Biochemist: The target is the RCK N-terminal domain of YugO, a putative potassium channel protein from Bacillus subtilis: RDHIILIGWNEKTNRLLKDLQLAAPSKTVVLIDESLTEGPLIENVHFIRGHAADDGTLKRANITEAESVMITADQYKSETDADMLSVLTLLSVKGLNPLAYCIVEILTDRFVTNAERAGANQIIG

The starting nanobody, numbered sequentially, is: DVQLVESGGGLVQPGGSLRLSCAASGRLLSTLDIGWFRQAPGKEREFIGAIGSLYGVTYYALSEKGRFTISRDNSKNTLYLQMNSLRPEDTAVYYCAALFILLPPDNSVFYWGQGTLVTVSS

Predicted structure:
Amino acid sequence: RDHIILIGWNEKTNRLLKDLQLAAPSKTVVLIDESLTEGPLIENVHFIRGHAADDGTLKRANITEAESVMITADQYKSETDADMLSVLTLLSVKGLNPLAYCIVEILTDRFVTNAERAGANQIIG
Amino acid sequence: DVQLVESGGGLVQPGGSLRLSCAASGRLLSTLDIGWFRQAPGKEREFIGAIGSLYGVTYYALSEKGRFTISRDNSKNTLYLQMNSLRPEDTAVYYCAALFILLPPDNSVFYWGQGTLVTVSS
Repeated sequence: RDHIILIGWNEKTNRLLKDLQLAAPSKTVVLIDESLTEGPLIENVHFIRGHAADDGTLKRANITEAESVMITADQYKSETDADMLSVLTLLSVKGLNPLAYCIVEILTDRFVTNAERAGANQIIG
Repeated sequence: DVQLVESGGGLVQPGGSLRLSCAASGRLLSTLDIGWFRQAPGKEREFIGAIGSLYGVTYYALSEKGRFTISRDNSKNTLYLQMNSLRPEDTAVYYCAALFILLPPDNSVFYWGQGTLVTVSS
């Protein structure tokens, strides 16, 4: 199952889901967010509440079959703490699926190299 | 409905330069992730690079190596590909494409332009 894993519910991921419905309405998305209690009611979008760096959460999202994973910065943390979490999450993702195409939002130049070394396929931010 | 029309292709000598244009209609380029692909004869379509609407950054394929520059002019709703130091292996049909950032470039295009041919030959 070639689905997209989207990590973090925020204004940016909401916009990305809207664009996906225009571009590829049949594509399955698994949304992971730690604090959201209920997922958005969108066709082909499934929600998992959990910490994205936990192997259990990623396995529930079927990480081994994911086509791509997008990691967005935690909007409730400082830029440094958000980037540290994003790199940790990327390491967990690549540990479970080295072939996944990973897009990672990095807010500070300091962590760009860490994300590259951890296996990011694309860095945004 | 987005429509993309490429122009600026043609015959150019090795070492030369060429600027391709992609005129968009039906939707503002500032709201799209949009980029360039090429397909050489007998080869698979190859991603060159793209510019994103959400993050504003330009992405290049590693094989591009800085000879090509992607830019856009939102006031003209036009995307550009500046190609420098052209080589015969750059001969290909060049396509403008609207794509989706959440997918690998090979599987992310939801609209292709018609293509413009670039021939690099002495």

Structural biologist: All structures and binding outcomes here are computed, not measured.

Biochemist: How does the L54V/N107K mutant bind compared with the start?

Structural biologist: Binder Leu54 touches target Lys12, Arg15 and Leu16; Asn107 hydrogen-bonds to target Glu67. The mutant is predicted to bind far more tightly and becomes the baseline. Valine keeps those helix contacts, while lysine forms a salt bridge with Glu67. Charge pairing plausibly helps, though neither replacement is isolated.

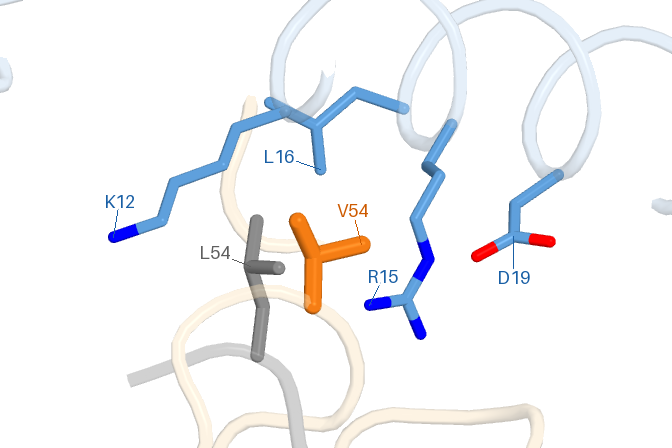
L54V, old side chain gray and new orange, with target Lys12, Arg15 and Leu16 in blue. The close-ups each come from a single predicted structure, whose polar contacts are dashed; the description keeps to bonds found in a majority of the models.

Biochemist: How's binding affected by Y55E/L102W?

Structural biologist: Binder Tyr55 in CDR2 contacts target Lys12, Met70, Glu105 and Ile124; Leu102 in CDR3 nestles against target Ile4, Leu16 and Met70. Predicted binding suffers badly, with no reliable pose. Glutamate may repel Glu105, and tryptophan may overfill the hydrophobic patch.

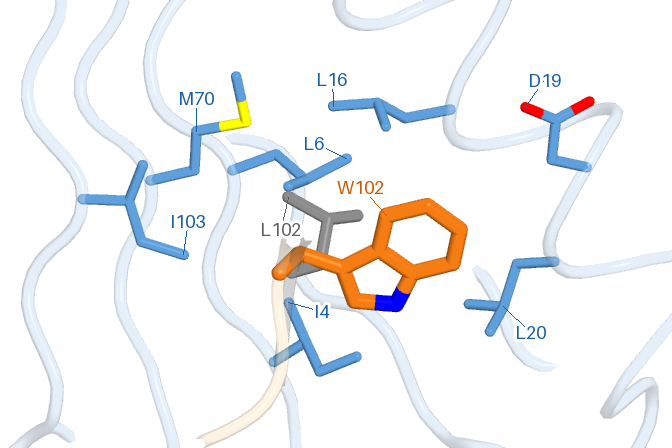
L102W near target Ile4, Leu16 and Met70.

Biochemist: What does I101W/P105M do to binding?

Structural biologist: Binder Ile101 touches target Ile124, and Pro105 rests on target Tyr101. The pair greatly weakens modelled binding. Placement becomes uncertain; tryptophan's bulk or losing proline's rigidity could disturb CDR3.

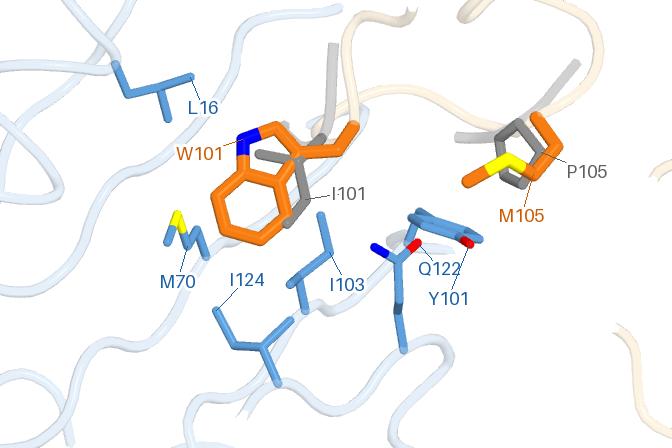
I101W/P105M near target Tyr101 and Ile124.

Biochemist: How does F100Y/L103F/P104L compare with the baseline?

Structural biologist: Binder Phe100 meets target Asp19 and Leu20, Leu103 meets target Ile4, and Pro104 meets target Glu67 and Tyr101. Expected binding is much weaker. No convincing complex emerges, perhaps because three larger side chains crowd the loop.

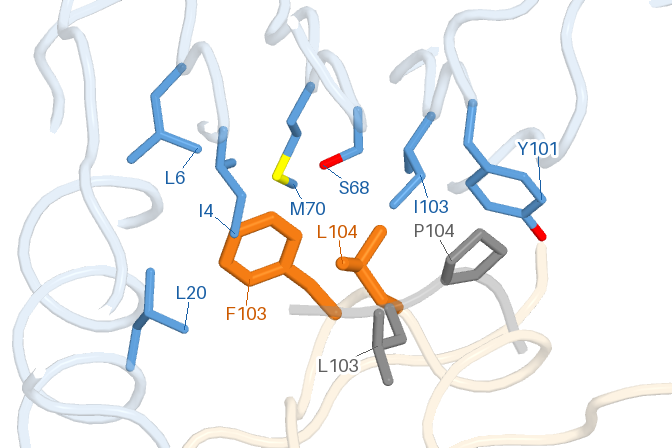
L103F/P104L near target Ile4 and Tyr101, with the old binder overlaid on the new pose.

Biochemist: How's binding affected by F100S/L103K?

Structural biologist: These replace the same ring beside target Asp19 and Leu20, and the leucine on target Ile4. The prediction improves greatly, making this the baseline. Serine only grazes Leu20; lysine forms a salt bridge with target Glu67, despite target Lys27 nearby. Binder Tyr55 gains a hydrogen bond to target Glu105, and binder Leu102 reaches Leu20. Removing the ring may let the loops settle closer.

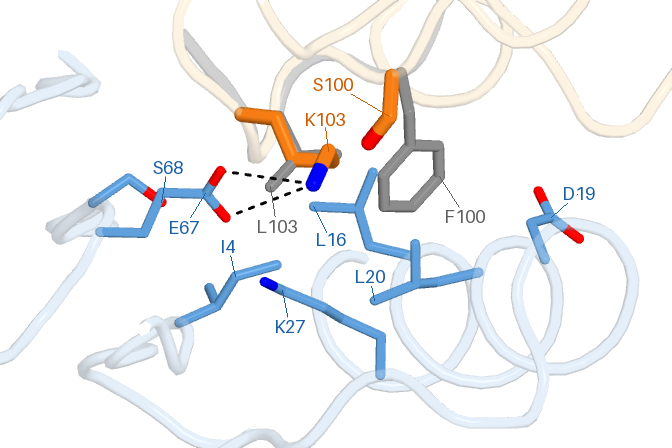
F100S/L103K near target Leu20, Lys27 and Glu67.

Biochemist: What does Y55F/K103L do?

Structural biologist: Binder Tyr55 and Lys103 pair with target Glu105 and Glu67, respectively. Replacing them weakens predicted binding. Phenylalanine keeps the ring contacts and adds target Leu16, and leucine returns to target Ile4, but both polar links disappear, which may outweigh the added packing.

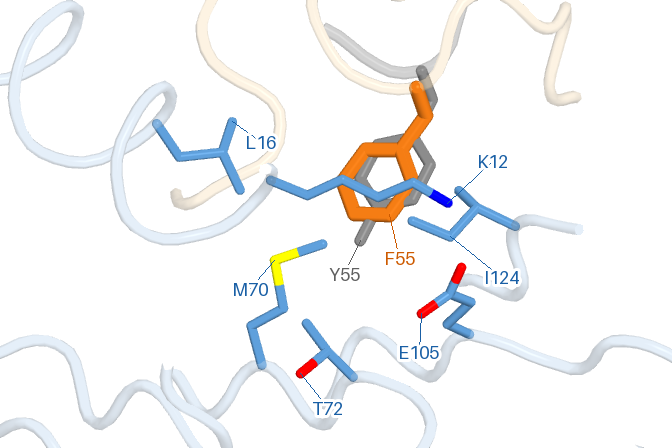
Y55F near target Leu16, Met70 and Glu105.

Biochemist: Describe how T31N/L102F binds.

Structural biologist: Binder Thr31 in CDR1 touches target Asp19; Leu102 fills its hydrophobic patch and makes a backbone hydrogen bond to target Ser68. Modelled binding is far weaker than the baseline's. The pose shifts: asparagine meets target Leu20, phenylalanine stays on the patch without that bond, and CDR2 loses contacts. The larger ring probably displaces the binder.

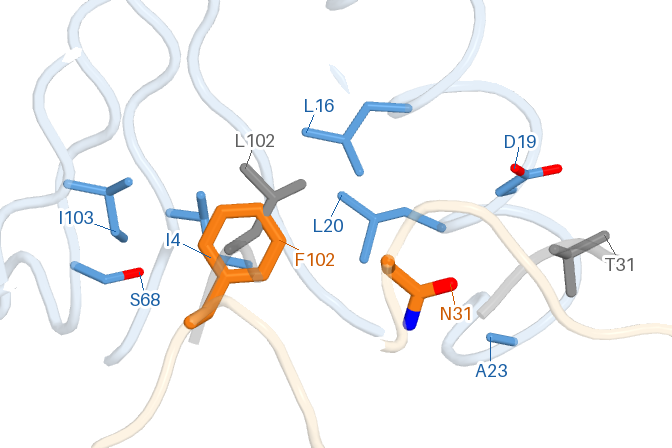
T31N/L102F near target Asp19, Leu20 and Ser68.

Biochemist: How's binding affected by Y55D/I101Y?

Structural biologist: Binder Tyr55 bonds to target Glu105, while Ile101 lies against target Ile103 and Ile124. The predicted effect is strongly negative, leaving no trustworthy pose. Aspartate sacrifices the ring and may repel Glu105; tyrosine may not fit isoleucine's space.

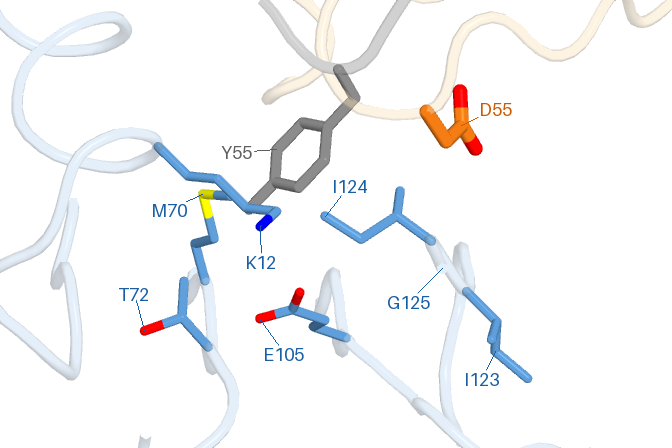
Y55D near target Lys12, Met70 and Glu105.

Biochemist: What does Y59K/P104M do?

Structural biologist: Binder Tyr59 covers target Gln122 and Ile124; Pro104 contacts target Glu67 and Tyr101. Computed binding drops sharply. The new placement is unreliable, but losing a flat packing surface and a loop constraint could both matter.

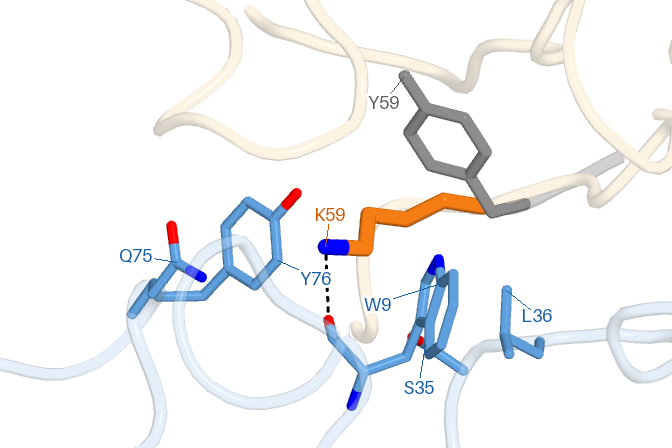
Y59K near target Trp9, Gln75 and Tyr76, with the old binder overlaid on the new pose.

Biochemist: How does L32Y/V57S/K103L compare?

Structural biologist: Binder Leu32 grazes target Ala23, Val57 touches target Ile124, and Lys103 sits by target Glu67 and Lys27. The mutant is predicted to bind more tightly and becomes the baseline. Tyrosine settles against Ala23, serine skims target Ile124 and Gly125, and leucine regains target Ile4. Binder Lys107 takes over the Glu67 salt bridge, so the design may gain packing and shed repulsion without sacrificing charge pairing.

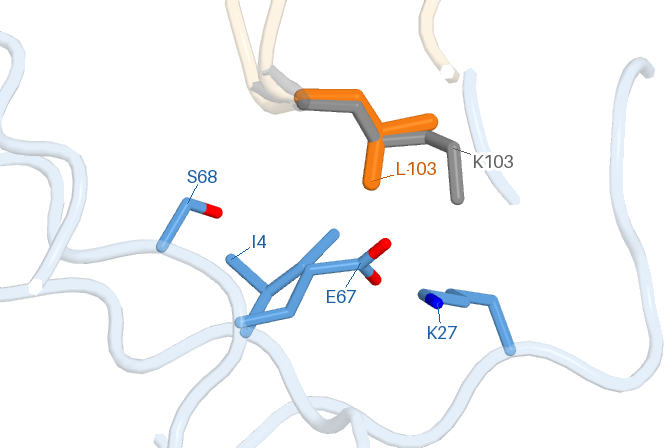
K103L near target Ile4, Lys27 and Glu67.

Biochemist: How's binding affected by L103K/F110M?

Structural biologist: Binder Leu103 touches target Ile4, and Phe110 covers target Ala23 and Ala24. Expected binding falls steeply. Methionine finds no stable contact, and lysine approaches target Lys27, touching Glu67 without a salt bridge. Lysine here accompanied an earlier gain, so its value probably depends on its surroundings.

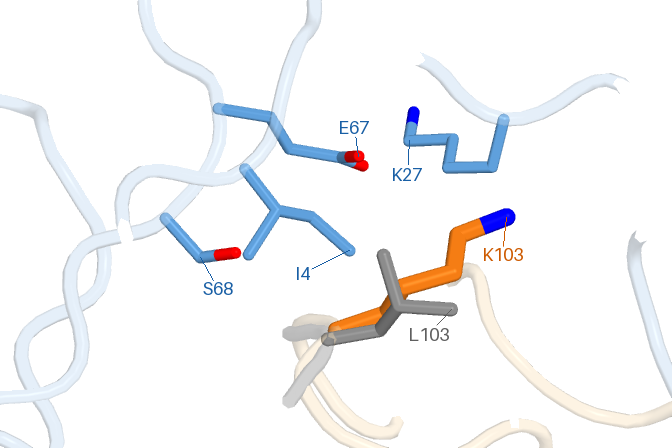
L103K near target Ile4, Lys27 and Glu67.

Biochemist: What does L102Y/L103Y/K107H do?

Structural biologist: Both binder leucines contact target Ile4, and Lys107 pairs with target Glu67. The replacements greatly weaken predicted binding, and no dependable pose remains. Tyrosines may crowd the patch, while mostly neutral histidine is a poor salt-bridge partner.

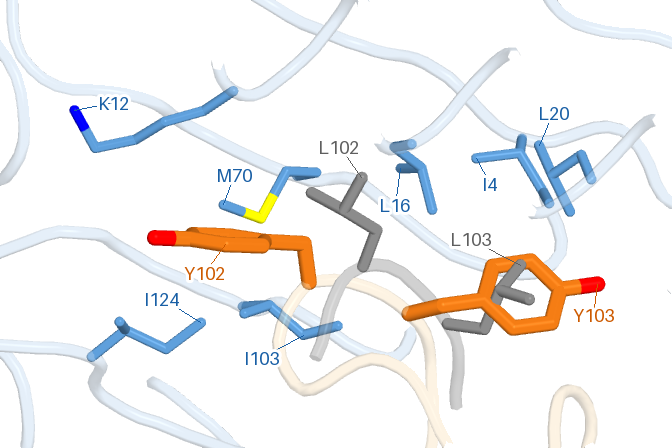
L102Y/L103Y near target Ile4, Leu16 and Met70, with the old binder overlaid on the new pose.

Biochemist: Describe how S57V/L103Q/P104V binds.

Structural biologist: Binder Ser57 skims target Ile124 and Gly125; Leu103 and Pro104 span target Ile4, Glu67 and Tyr101. Modelled binding is much weaker than the baseline's. Binder Val57 hardly reaches Ile124, Gln103 retains Ile4, and Val104 keeps only Tyr101. The hydrogen bond to target Glu105 also goes. A looser, more polar CDR3 may unsettle the wider interface.

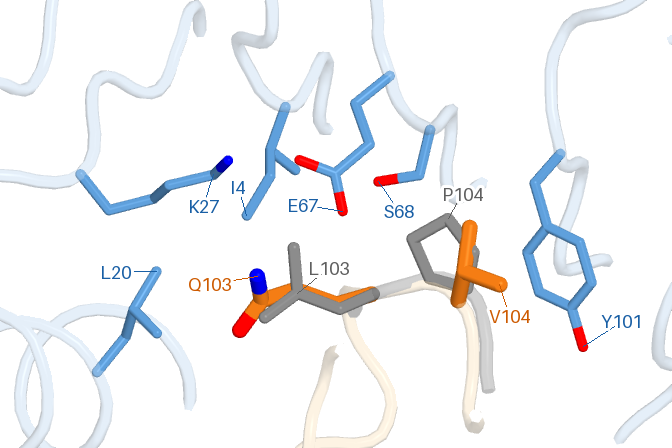
L103Q/P104V near target Ile4, Glu67 and Tyr101.

Biochemist: How's binding affected by S57L/K107D/F110I?

Structural biologist: Binder Ser57 borders target Ile124, Lys107 pairs with target Glu67, and Phe110 covers target Ala23 and Ala24. The prediction is far worse, without a credible pose. Aspartate repelling Glu67 is a likely contributor.

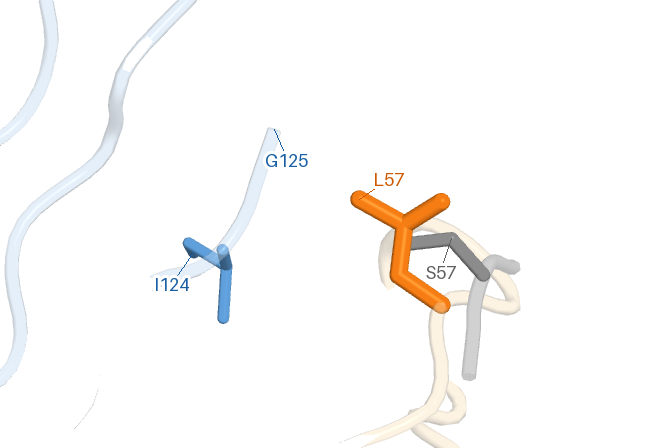
S57L near target Ile124 and Gly125.

Biochemist: What does V54L/Y55F do?

Structural biologist: Binder Val54 touches target Lys12, Arg15 and Leu16, and Tyr55 bonds to target Glu105. The pair weakens computed binding. Leucine loses Lys12; phenylalanine loses the Glu105 hydrogen bond but gains packing and a backbone bond to target Gly125, apparently insufficient compensation.

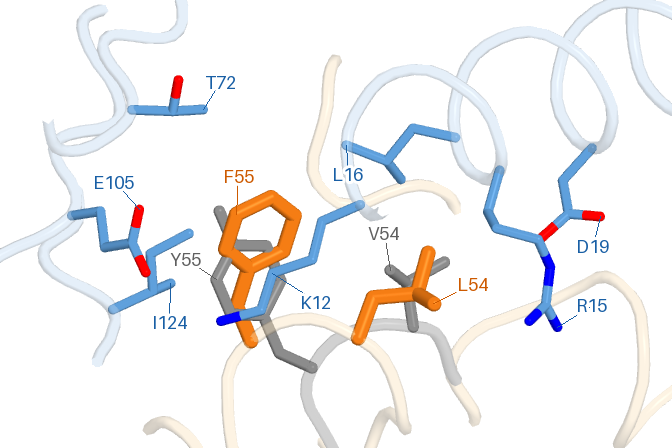
V54L/Y55F near target Lys12, Arg15 and Glu105.

Biochemist: How does Y55F/T58P/F110H compare?

Structural biologist: Binder Tyr55 bonds to target Glu105, Thr58 has no consistent partner, and Phe110 covers target Ala23 and Ala24. Predicted binding roughly matches the baseline, which stays. Phenylalanine packs without the hydrogen bond, proline remains unengaged, and histidine retains Ala23. A new hydrogen bond from binder Ser53 to target Arg15 may offset the losses.

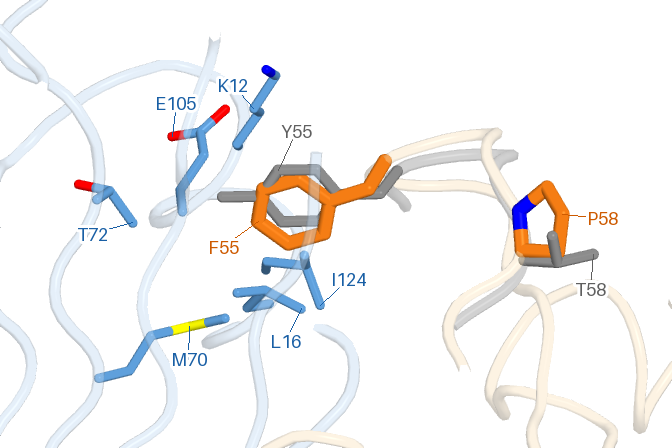
Y55F/T58P with target Met70, Glu105 and Ile124.

Biochemist: Which design ranks highest overall?

Structural biologist: The one carrying L32Y/L54V/V57S/F100S/N107K, predicted to bind far better than the start, with a confidently modelled interface: DVQLVESGGGLVQPGGSLRLSCAASGRLLSTYDIGWFRQAPGKEREFIGAIGSVYGSTYYALSEKGRFTISRDNSKNTLYLQMNSLRPEDTAVYYCAALSILLPPDKSVFYWGQGTLVTVSS

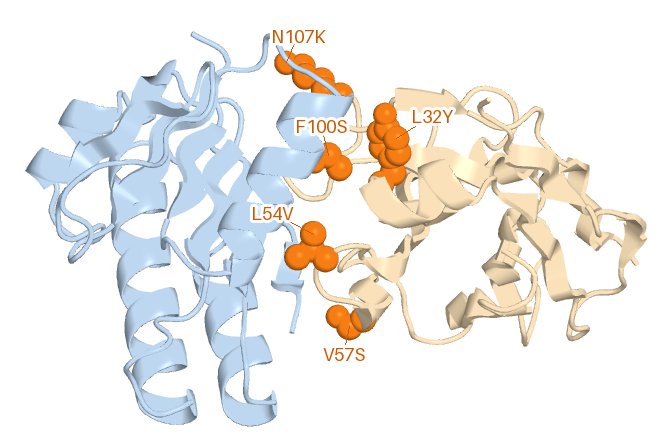
The final complex, target pale blue and binder pale orange, with side chains differing from the start as orange spheres.

Biochemist: What does this target want from a binder?

Structural biologist: The predictions favor aliphatic side chains at binder positions 101 to 103, centered on Leu102 against target Ile4, Leu16, Leu20 and Met70. They favor prolines at 104 and 105 on target Tyr101, and a positive partner for target Glu67, supplied by Lys107.

In CDR2, they favor compact Val54 and the rings of Tyr55 and Tyr59 around target Ile124; Tyr55's hydroxyl seems useful but dispensable. A small residue at binder position 100 and rings at 32 and 110, beside target Ala23, also appear to suit.

They disfavor aromatics at binder positions 101 and 102, acids at 55 and 107, and losing either CDR3 proline. Every mutant combines replacements, so each single-position preference remains an inference.